# Walking Through a Minibinder for a PDZ Domain-Containing Protein

The target is a PDZ domain-containing protein from *Rodentolepis nana*, and the binder is a minibinder of 63 residues.

Target sequence: MSRGSGNPLGSESTTPTASKQRLHRSASREDRKPSWKGWIRLVKPDPGDSFGIGLSKGLSSRGIYVSAIRPGSVADTSGLLQIYDRILKVNELSTRGRTCREVVAMIRRSSPVLDLFVHRRR

Starting binder sequence: MSREEAEREFERLAQEHIRVYEEYQELKDELGDRLSEEIKREFERERRRYQREMWKFLPLFEP

Predicted complex (target, then binder):
């Protein structure tokens, strides 16, 4: 139901009812979606500030996760970043194969604008 | 206690918590709606505990 992405109510006769009772459209609420990916932008108002982002590498996935957000920091007050976000890119550069220390350095060198491509799960 | 030691302890704490998070996410993927409320509450309790522990280290890592 791409056309119904919205809700092809009643006309779902071709939809396998059982398999997708929860589906697709019902991805009607954001918390039912398994995940999303997107760009976020953080801007430091003062070059001396930090963005306030802590990172840790997942052992199972090997991903770079946001493991902490400092209260009151740019990351916190923006409301755009969440703990457990997986950082896929920093300013167009992939985090694949990089250590947490390398990604922290990439972020620290971003000033005053930091663009992050994140994968978020619910 | 040195700053370097504190940074290592912070990294260890955070990595362990992310491991727990990944396990929780795997359970959610496997069980879906059958994930028990007790498991959800247990993870939330662990998350709150982790956040309180991390607060102790935030001034050390971020200028």
């Amino acid at each position: 139901m791409s056309r119904g992405s919205g809700n092809p109510l009643g006309s779902e006769s071709t939809t396998p009812t059982a398999s997708k009772q929860r589906l697709h459209r019902s991805a009607s609420r954001e918390d039912r979606k398994p995940s999303w990916k997107g760009w976020i932008r953080l801007v430091k108002p003062d070059p001396g500030d930090s963005f306030g982002i802590g990172l840790s590498k997942g052992l199972s996935s090997r991903g770079i996760y946001v493991s902490a957000i400092r209260p009151g920091s740019v990351a916190d007050t923006s409301g755009l970043l969440q703990i457990y976000d997986r950082i896929l890119k920093v300013n167009e550069l992939s985090t694949r194969g990089r250590t947490c220390r390398e990604v922290v350095a990439m972020i620290r060198r971003s000033s005053p604008v930091l663009d992050l491509f994140v994968h978020r799960r619910r | 206690m040195s700053r370097e030691e504190a940074e290592r302890e912070f990294e260890r704490l955070a990595q362990e918590h992310i491991r727990v998070y990944e396990e929780y996410q795997e359970l959610k993927d496997e069980l879906g709606d059958r994930l028990s409320e007790e498991i959800k509450r247990e993870f939330e309790r662990e998350r709150r505990r982790y956040q309180r522990e991390m607060w102790k280290f935030l001034p050390l890592f971020e200028p």

Structures and outcomes alike are computed here, not measured, so real binding may differ.

## 1. E26D

The first candidate shortens an acidic side chain in the binder's first helix: Glu26 becomes Asp. It comes out level with the starting design in the prediction, so the starting design remains the best design so far.

Glu26 makes only slight contact with the target's Ser60. Asp26 forms a salt bridge with the target's Arg62, a natural pairing of opposite charges. The pose shifts as well, and the neighboring Glu22 loses its side-chain hydrogen bond to the backbone of the target's Ser61. Perhaps the gain and the loss roughly cancel.

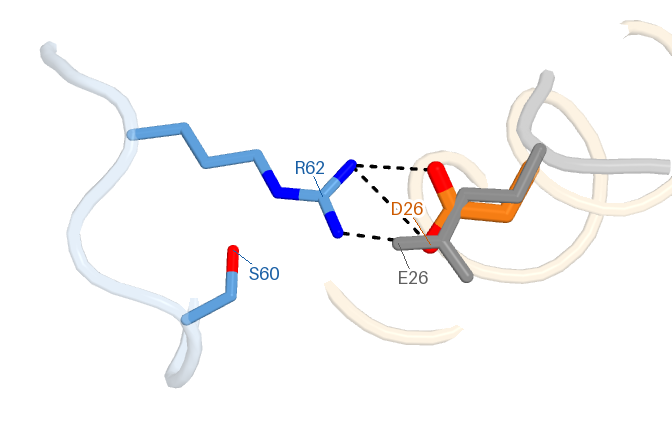
Close-up of E26D, with the old side chain in gray, the new one in orange and the target's Ser60 and Arg62 in blue. In every panel, a dashed line is a polar contact in that particular model; the description keeps to bonds found in a majority of the models.

## 2. D29Q

Further along the same helix, this replacement turns Asp29 into Gln, removing a negative charge. The candidate comes out behind in the prediction, and the starting design is kept.

Asp29 forms a salt bridge with Arg121, which lies in a strand of the target. Gln29 makes only slight contact with that arginine. Glutamine is polar but carries no charge, so the likely cost is the lost attraction between opposite charges. No other contact change is noted, which makes this a fairly clean comparison.

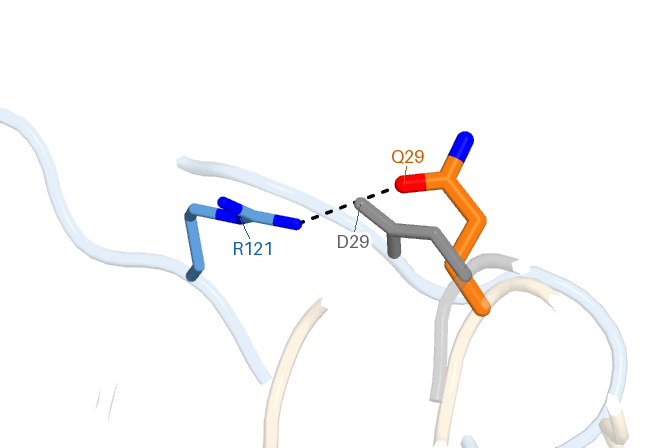
Close-up of D29Q beside the target's Arg121.

## 3. E22N

Here Glu22, in the middle of the binder's first helix, is replaced by Asn, which is shorter and uncharged. This candidate also falls behind in the prediction, and the starting design carries on.

Glu22 is a busy residue. Its side chain hydrogen-bonds to the backbone of the target's Ser60 and Ser61 and to the side chains of Ser61 and Tyr65, and it packs against Tyr65. Asn22 keeps none of this and merely grazes Leu59. The pose shifts: Glu7 gains a salt bridge with the target's Arg101 and Phe10 packs on Gly54 and Ala68, while Gln15 and Tyr21 lose contacts. The shorter side chain probably cannot replace what Glu22 did.

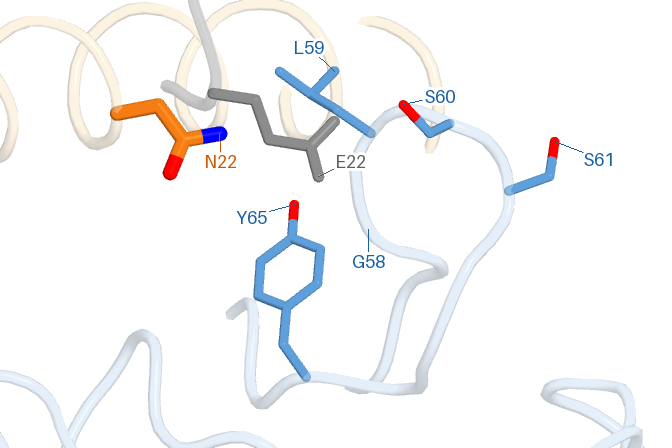
Close-up of E22N with the target's Gly58, Leu59, Ser60, Ser61 and Tyr65.

## 4. Y21I

Tyr21, next door in the first helix, becomes Ile, so an aromatic ring gives way to a smaller greasy side chain. The candidate comes out far behind in the prediction. The starting design stays in place.

Tyr21 packs against two target tyrosines, Tyr65 and Tyr84. Ile21 keeps only Tyr84. In the shifted pose, His17 loses both its hydrogen bond to Tyr84 and its packing there, and Gln15 loses a backbone hydrogen bond to Ser56. Glu22 picks up contacts with Tyr84, and Asp29 a salt bridge with Lys33. One plausible reading is that isoleucine is too small to fill the space of the tyrosine ring.

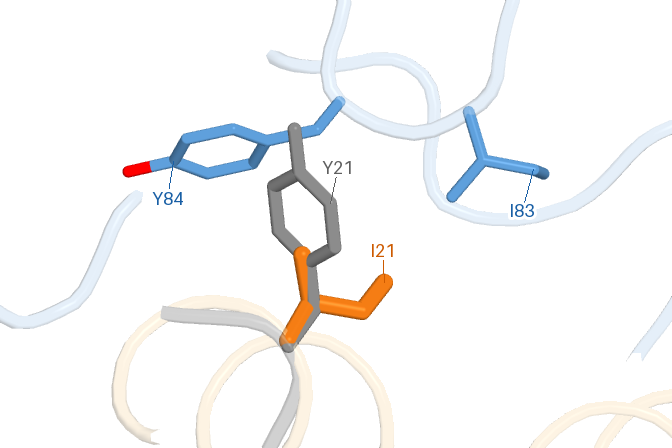
Close-up of Y21I near the target's Ile83 and Tyr84, with the old binder laid onto the new pose.

## 5. Y21H

The same position is tried with His, which is aromatic but smaller and more polar than Tyr. This candidate, too, lands far behind in the prediction, leaving the starting design as the reference.

As with isoleucine, the packing on Tyr84 survives and the packing on Tyr65 does not. The pose moves again. Ile18 also lets go of Tyr65, and Glu22 loses its bond to the backbone of Ser61, while Phe10, Asp29 and Gln51 gain packing on Ala68, Lys33 and Ile83. An aromatic ring alone, then, does not seem to be enough here; histidine's smaller size may count against it.

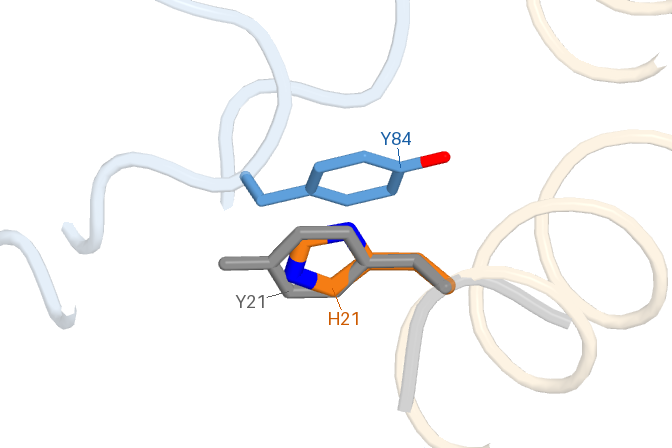
Close-up of Y21H near the target's Tyr84, with the old binder laid onto the new pose.

## 6. M54F

Attention moves to the binder's second helix, where Met54 becomes Phe, a bulkier and more rigid greasy residue. In the prediction the candidate comes out behind, and it is not carried forward.

Met54 makes only slight contact with the target's Ala68. Phe54 packs against both Ala68 and Pro71, so the visible contacts grow rather than shrink. They do not explain the result. The lesson is a general one: more local packing does not guarantee a better design.

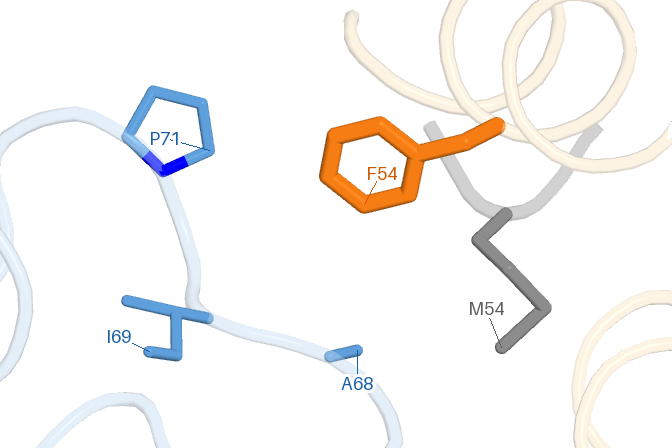
Close-up of M54F with the target's Ala68, Ile69 and Pro71.

## 7. Q51N

One turn earlier in the second helix, Gln51 is replaced by Asn, the same chemical group on a shorter side chain. The candidate comes out far behind in the prediction, and the starting design holds its place.

Gln51 has no steady contact with the target at this stage. Asn51 packs on Ala68 and Ile83 and hydrogen-bonds to the backbone of Ile69, which looks like an improvement in isolation. But the pose shifts, and losses appear in the first helix: Gln15 drops its backbone hydrogen bond to Ser56, Tyr21 its packing on Tyr65, and Glu22 its hydrogen bond to Tyr65. Those losses may outweigh the new contacts, although Glu7 and His17 also gain polar ones.

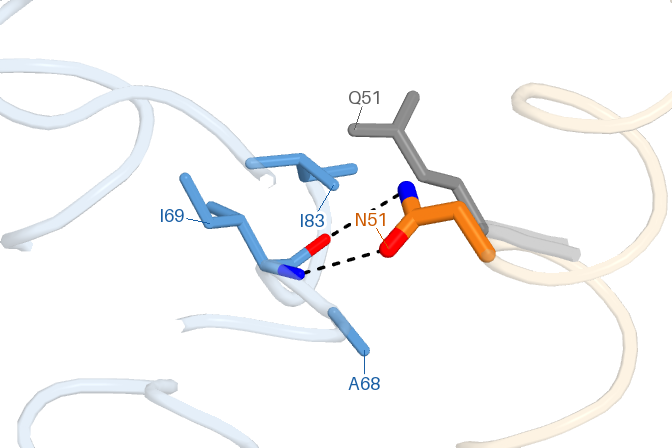
Close-up of Q51N with the target's Ala68, Ile69 and Ile83, with the old binder laid onto the new pose.

## 8. A14T

Back in the first helix, Ala14 becomes Thr, which is larger and carries a hydroxyl group. The candidate comes out behind in the prediction, so the starting design continues unchanged.

Ala14 lies lightly against the target's Ser56 and Ser67. With Thr14, the residue's backbone hydrogen-bonds to Ser56 and its side chain packs on Ser67. The pose shifts, bringing Glu7 and Glu11 into salt bridges with Arg101, yet Glu22 loses its contacts with Tyr65 and Tyr50 loses its bond to the backbone of Ser67. The added bulk at a close-fitting spot may be what disturbs the helix.

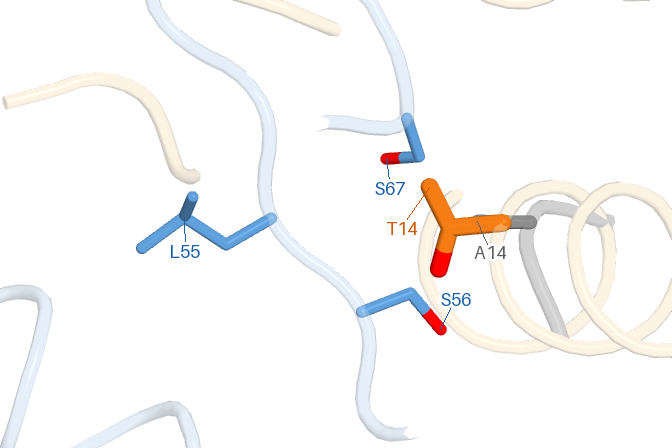
Close-up of A14T with the target's Leu55, Ser56 and Ser67, with the old binder laid onto the new pose.

## 9. A14V

The same alanine is now replaced by Val, similar to Thr in size but entirely greasy. This one comes out far behind in the prediction, and the best design so far is still the starting one.

Val14 packs on Ser56, but around it Gln15 loses its backbone hydrogen bond to that serine, and Ile18 and Tyr21 both lose their packing on Tyr65. Gains at Leu58 and Glu62, which pack on Ala68 and Ser50, do not make up for it in the prediction. Bulk is again a reasonable suspect, since both larger side chains at position 14 fare poorly.

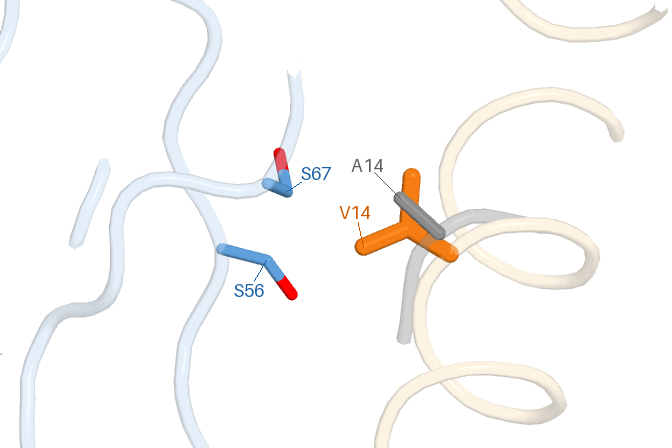
Close-up of A14V with the target's Ser56 and Ser67.

## 10. I18K

One turn along from Ala14, Ile18 is swapped for Lys, exchanging a greasy side chain for a long, positively charged one. The candidate trails in the prediction, and the starting design is retained.

Ile18 packs against the target's Tyr65, Ser67 and Tyr84. Lys18 still packs on the two tyrosines but loses Ser67. The pose shifts: Phe10 and Glu11 gain contacts, while Gln15, Tyr21 and Glu22 each lose one. A charged residue probably suits this largely aromatic surface less well than a greasy one.

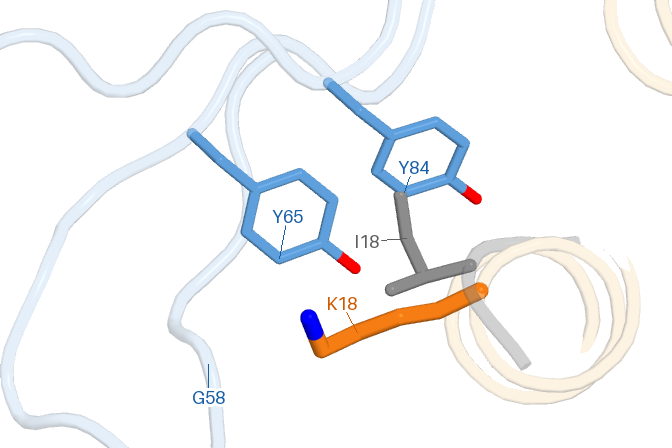
Close-up of I18K with the target's Gly58, Tyr65 and Tyr84, with the old binder laid onto the new pose.

## 11. K28S

Lys28, near Asp29 in the first helix, gives way to Ser, which is short and neutral. It comes out behind in the prediction, and the starting design is kept once more.

Lys28 reaches the backbone of the target's Arg122 with a side-chain hydrogen bond. Ser28 instead bonds to Lys33. In the shifted pose, Ala14, His17 and Gln51 gain contacts, but Gln15 loses its bond to the backbone of Lys57 and its packing on Leu59, and Glu22 loses its bond to Tyr65. Serine is likely too short to reach where lysine did.

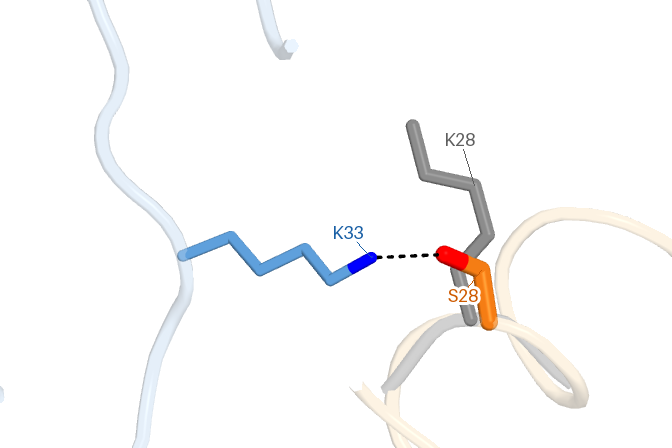
Close-up of K28S with the target's Lys33, with the old binder laid onto the new pose.

## 12. F10L

Phe10, early in the first helix, becomes Leu: still greasy, but smaller and not aromatic. The prediction puts this candidate level with the starting design, which therefore stays.

Phe10 only grazes the target's Ala68, and Leu10 makes no steady contact at all. Elsewhere, Gln15 loses its side-chain hydrogen bond to the backbone of Lys57. Since Phe10 does little at the interface to begin with, it is unsurprising that trimming it changes little.

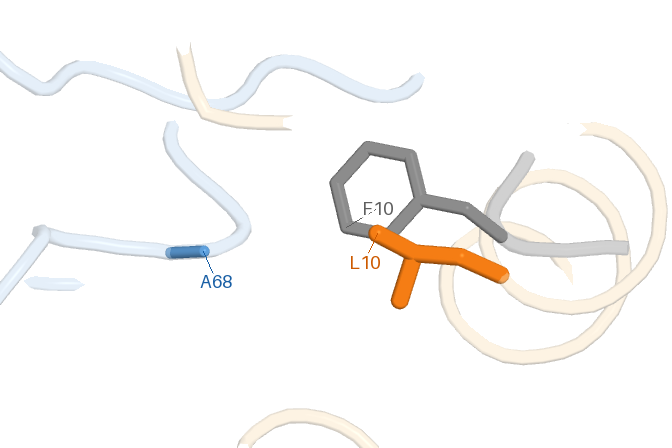
Close-up of F10L near the target's Ala68.

## 13. Y21F

Position 21 returns with the gentlest replacement yet: Phe, which is Tyr without its hydroxyl group. The candidate nevertheless comes out far behind in the prediction, and the starting design goes forward.

Phe21 packs on Tyr84 but not on Tyr65, just as Ile21 and His21 do. The pose shifts, Gln15 loses its backbone hydrogen bond to Ser56, and Glu22 loses its packing on Tyr65. The comparison hints that tyrosine's hydroxyl matters, since all three variants lack it. Still, no hydrogen bond from Tyr21 to the target is seen, so its role remains unclear.

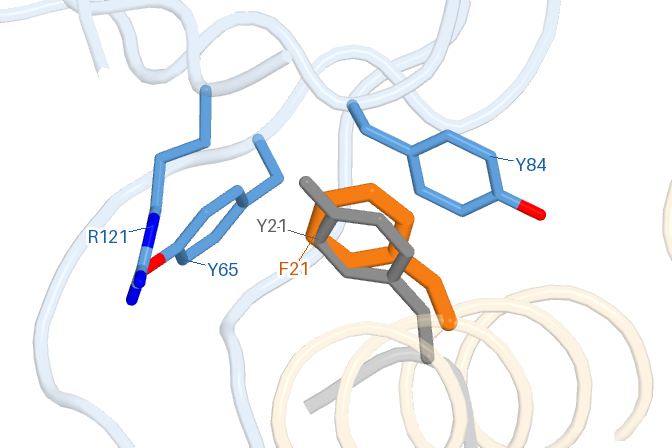
Close-up of Y21F with the target's Tyr65, Tyr84 and Arg121.

## 14. F61Y

Near the binder's far end, Phe61 gains a hydroxyl group by becoming Tyr. In the prediction the two designs come out level, and the starting design remains in use.

Phe61 has no steady contact with the target. At Tyr61 a hydrogen bond to Arg70 appears, but it comes from the residue's backbone, not from the new hydroxyl. Phe10 also packs on Ala68. Neither addition shifts the overall outcome, which suggests that the side chain at position 61 matters little.

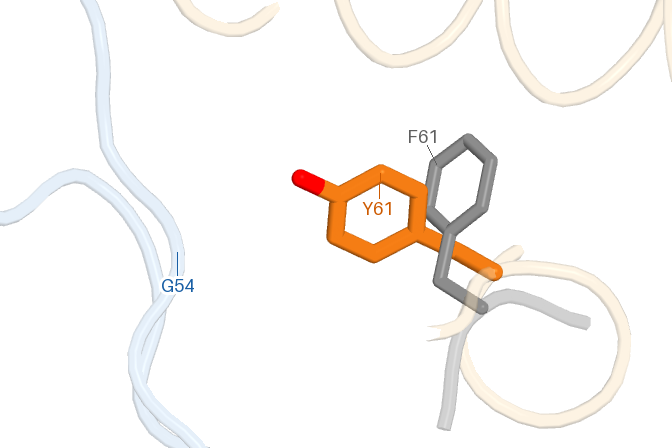
Close-up of F61Y near the target's Gly54, with the old binder laid onto the new pose.

## 15. E22Q

Glu22 is revisited with Gln, which is nearly the same size but neutral. This candidate comes out behind in the prediction, so the starting design is still the one to build on.

Gln22 keeps a hydrogen bond to Tyr65 and adds packing on Leu59 and a bond to its backbone. It loses the bonds to Ser60 and Ser61 and the packing on Tyr65, and Gln15 loses its contacts with Lys57 and Leu59. Because size hardly changes, the missing negative charge is a likely contributor, and Asn22 lacked it too.

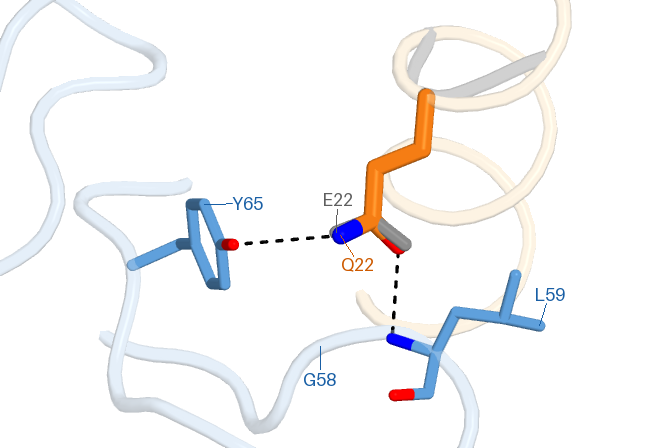
Close-up of E22Q with the target's Gly58, Leu59 and Tyr65, with the old binder laid onto the new pose.

## 16. A14G

Position 14 is now taken the other way, from Ala down to Gly, which has no side chain beyond a hydrogen. The candidate comes out ahead in the prediction and becomes the best design so far.

Gly14 itself only grazes Ser56. The pose shifts, Glu7 forms a salt bridge with Arg101, and Phe10 packs on Gly54. There are costs: Gln15 loses its hydrogen bonds to Ser56 and Lys57 and its packing on Leu59, and Arg3 comes near the target's Arg108, a like charge. The contacts do not settle the matter, since similar gains appear in candidates that fell behind. Less bulk at position 14 may simply allow a better fit, in keeping with the results for Thr and Val.

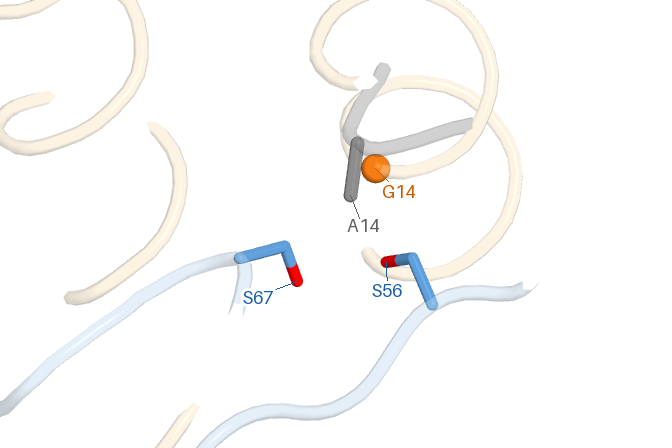
Close-up of A14G with the target's Ser56 and Ser67.

## 17. Q15E

Starting now from the design with Gly14, Gln15 becomes Glu, adding a negative charge at almost constant size. It comes out level in the prediction, and the Gly14 design stays the best so far.

In this pose, Gln15 lies only lightly against the target's Ser56, Lys57 and Leu59. Glu15 touches Ser56 and Lys57 just as lightly, without a salt bridge to the lysine. Phe10 loses its packing on Ala68 and Glu62 its packing on Arg70. With so little contact before or after, a small effect is reasonable.

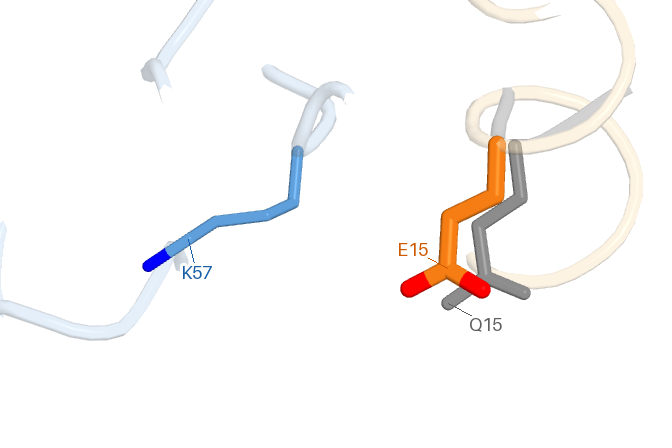
Close-up of Q15E near the target's Lys57.

## 18. F61A

Phe61 is cut back to Ala, which removes the whole aromatic ring. The candidate draws level in the prediction, and the Gly14 design is again retained.

In the Gly14 design, the backbone of Phe61 hydrogen-bonds to the target's Arg108. Ala61 has no steady contact, though the pose shifts and Pro63 now packs on Arg108. As with Tyr61, the outcome barely responds, probably because the ring was not contributing contacts of its own.

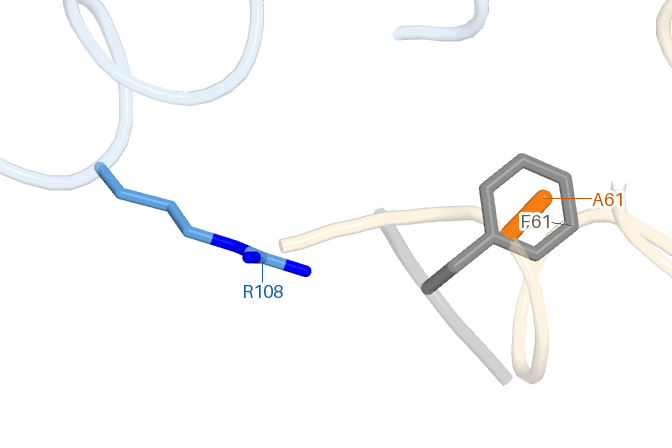
Close-up of F61A near the target's Arg108.

## 19. P63V

The last residue of the binder, Pro63, becomes Val. This candidate comes out ahead in the prediction and takes over as the best design so far.

PDZ domains are well known for gripping the C-terminal tails of their partners, and residue 63 is this binder's C-terminus. Pro63 makes a backbone-to-backbone hydrogen bond with the target's Phe51 and packs on Val104 and Ile107. Val63 extends that backbone bonding to Phe51, Gly52 and Ile53, and packs on Ile53, Val104, Ile107 and Arg108. Proline's ring leaves its backbone without the N–H that valine has, which may help explain the difference. The shifted pose also takes Arg3 away from Arg108, while Phe10 gives up its packing on Gly54 and Ala68.

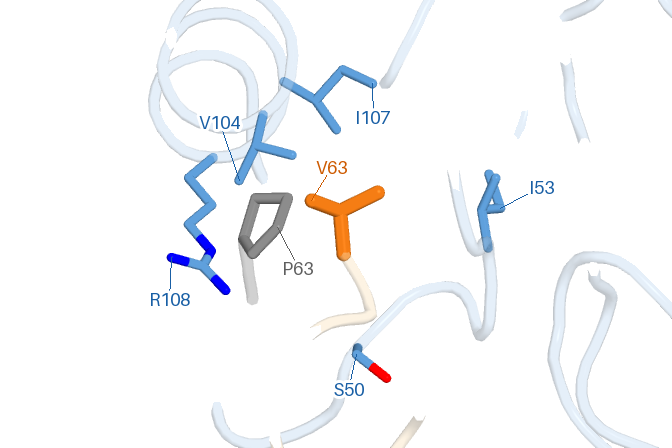
Close-up of P63V with the target's Ser50, Ile53, Val104, Ile107 and Arg108.

## The overall best design

The best design overall carries two replacements, A14G/P63V, and comes out far ahead of the starting design in the prediction.

Final binder sequence: MSREEAEREFERLGQEHIRVYEEYQELKDELGDRLSEEIKREFERERRRYQREMWKFLPLFEV

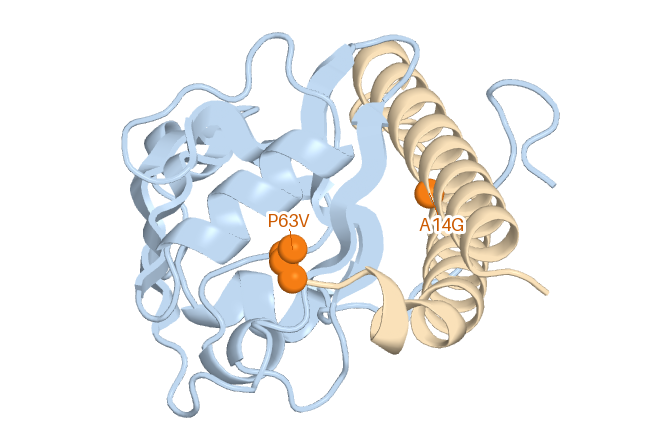
The whole final complex, with the target in pale blue, the binder in pale orange and the side chains that differ from the start as orange spheres.

## What this target wants from a binder

The predictions favor a binder that places its C-terminus against the target's Phe51–Ile53 stretch. Position 63 wants a residue that can pair along the backbone and offer a modest greasy side chain to Ile53, Val104 and Ile107. Valine does both in the model; proline does less. Other greasy residues are untested there.

The first helix carries much of the rest. Position 21 favors tyrosine strongly: Ile, His and Phe all fall far behind. The reason is uncertain, because all three lose contact with Tyr65, yet the final design does without that contact too. Position 18 favors greasy isoleucine over charged lysine against Tyr65 and Tyr84. Position 14 favors as little bulk as possible, with Gly ahead of Ala and both Thr and Val behind.

Charge matters along the same helix. Position 22 favors glutamate, which in the final model bonds to Ser61 and Tyr65; neutral Asn and Gln both do worse. Position 29 favors aspartate facing Arg121, and position 28 favors lysine, long enough to reach the backbone of Arg122. Glu7 with Arg101 and Glu62 with Arg70 fit the same pattern of acids meeting arginines, though neither was varied.

In the second helix, Gln51, Met54 and Trp55 line the region from Ala68 to Pro71 in the final model. Asn at 51 and Phe at 54 are disfavored, even though each adds contacts locally. Positions 10, 15, 26 and 61 tolerate the replacements tried, so they look like poor places to seek large gains.

What to avoid, then, is bulk at position 14, neutral stand-ins for the acids at 22 and 29, and any substitute yet tried for Tyr21. It is also wise not to judge a replacement by its own new contacts alone, because a small shift in pose can cost more elsewhere.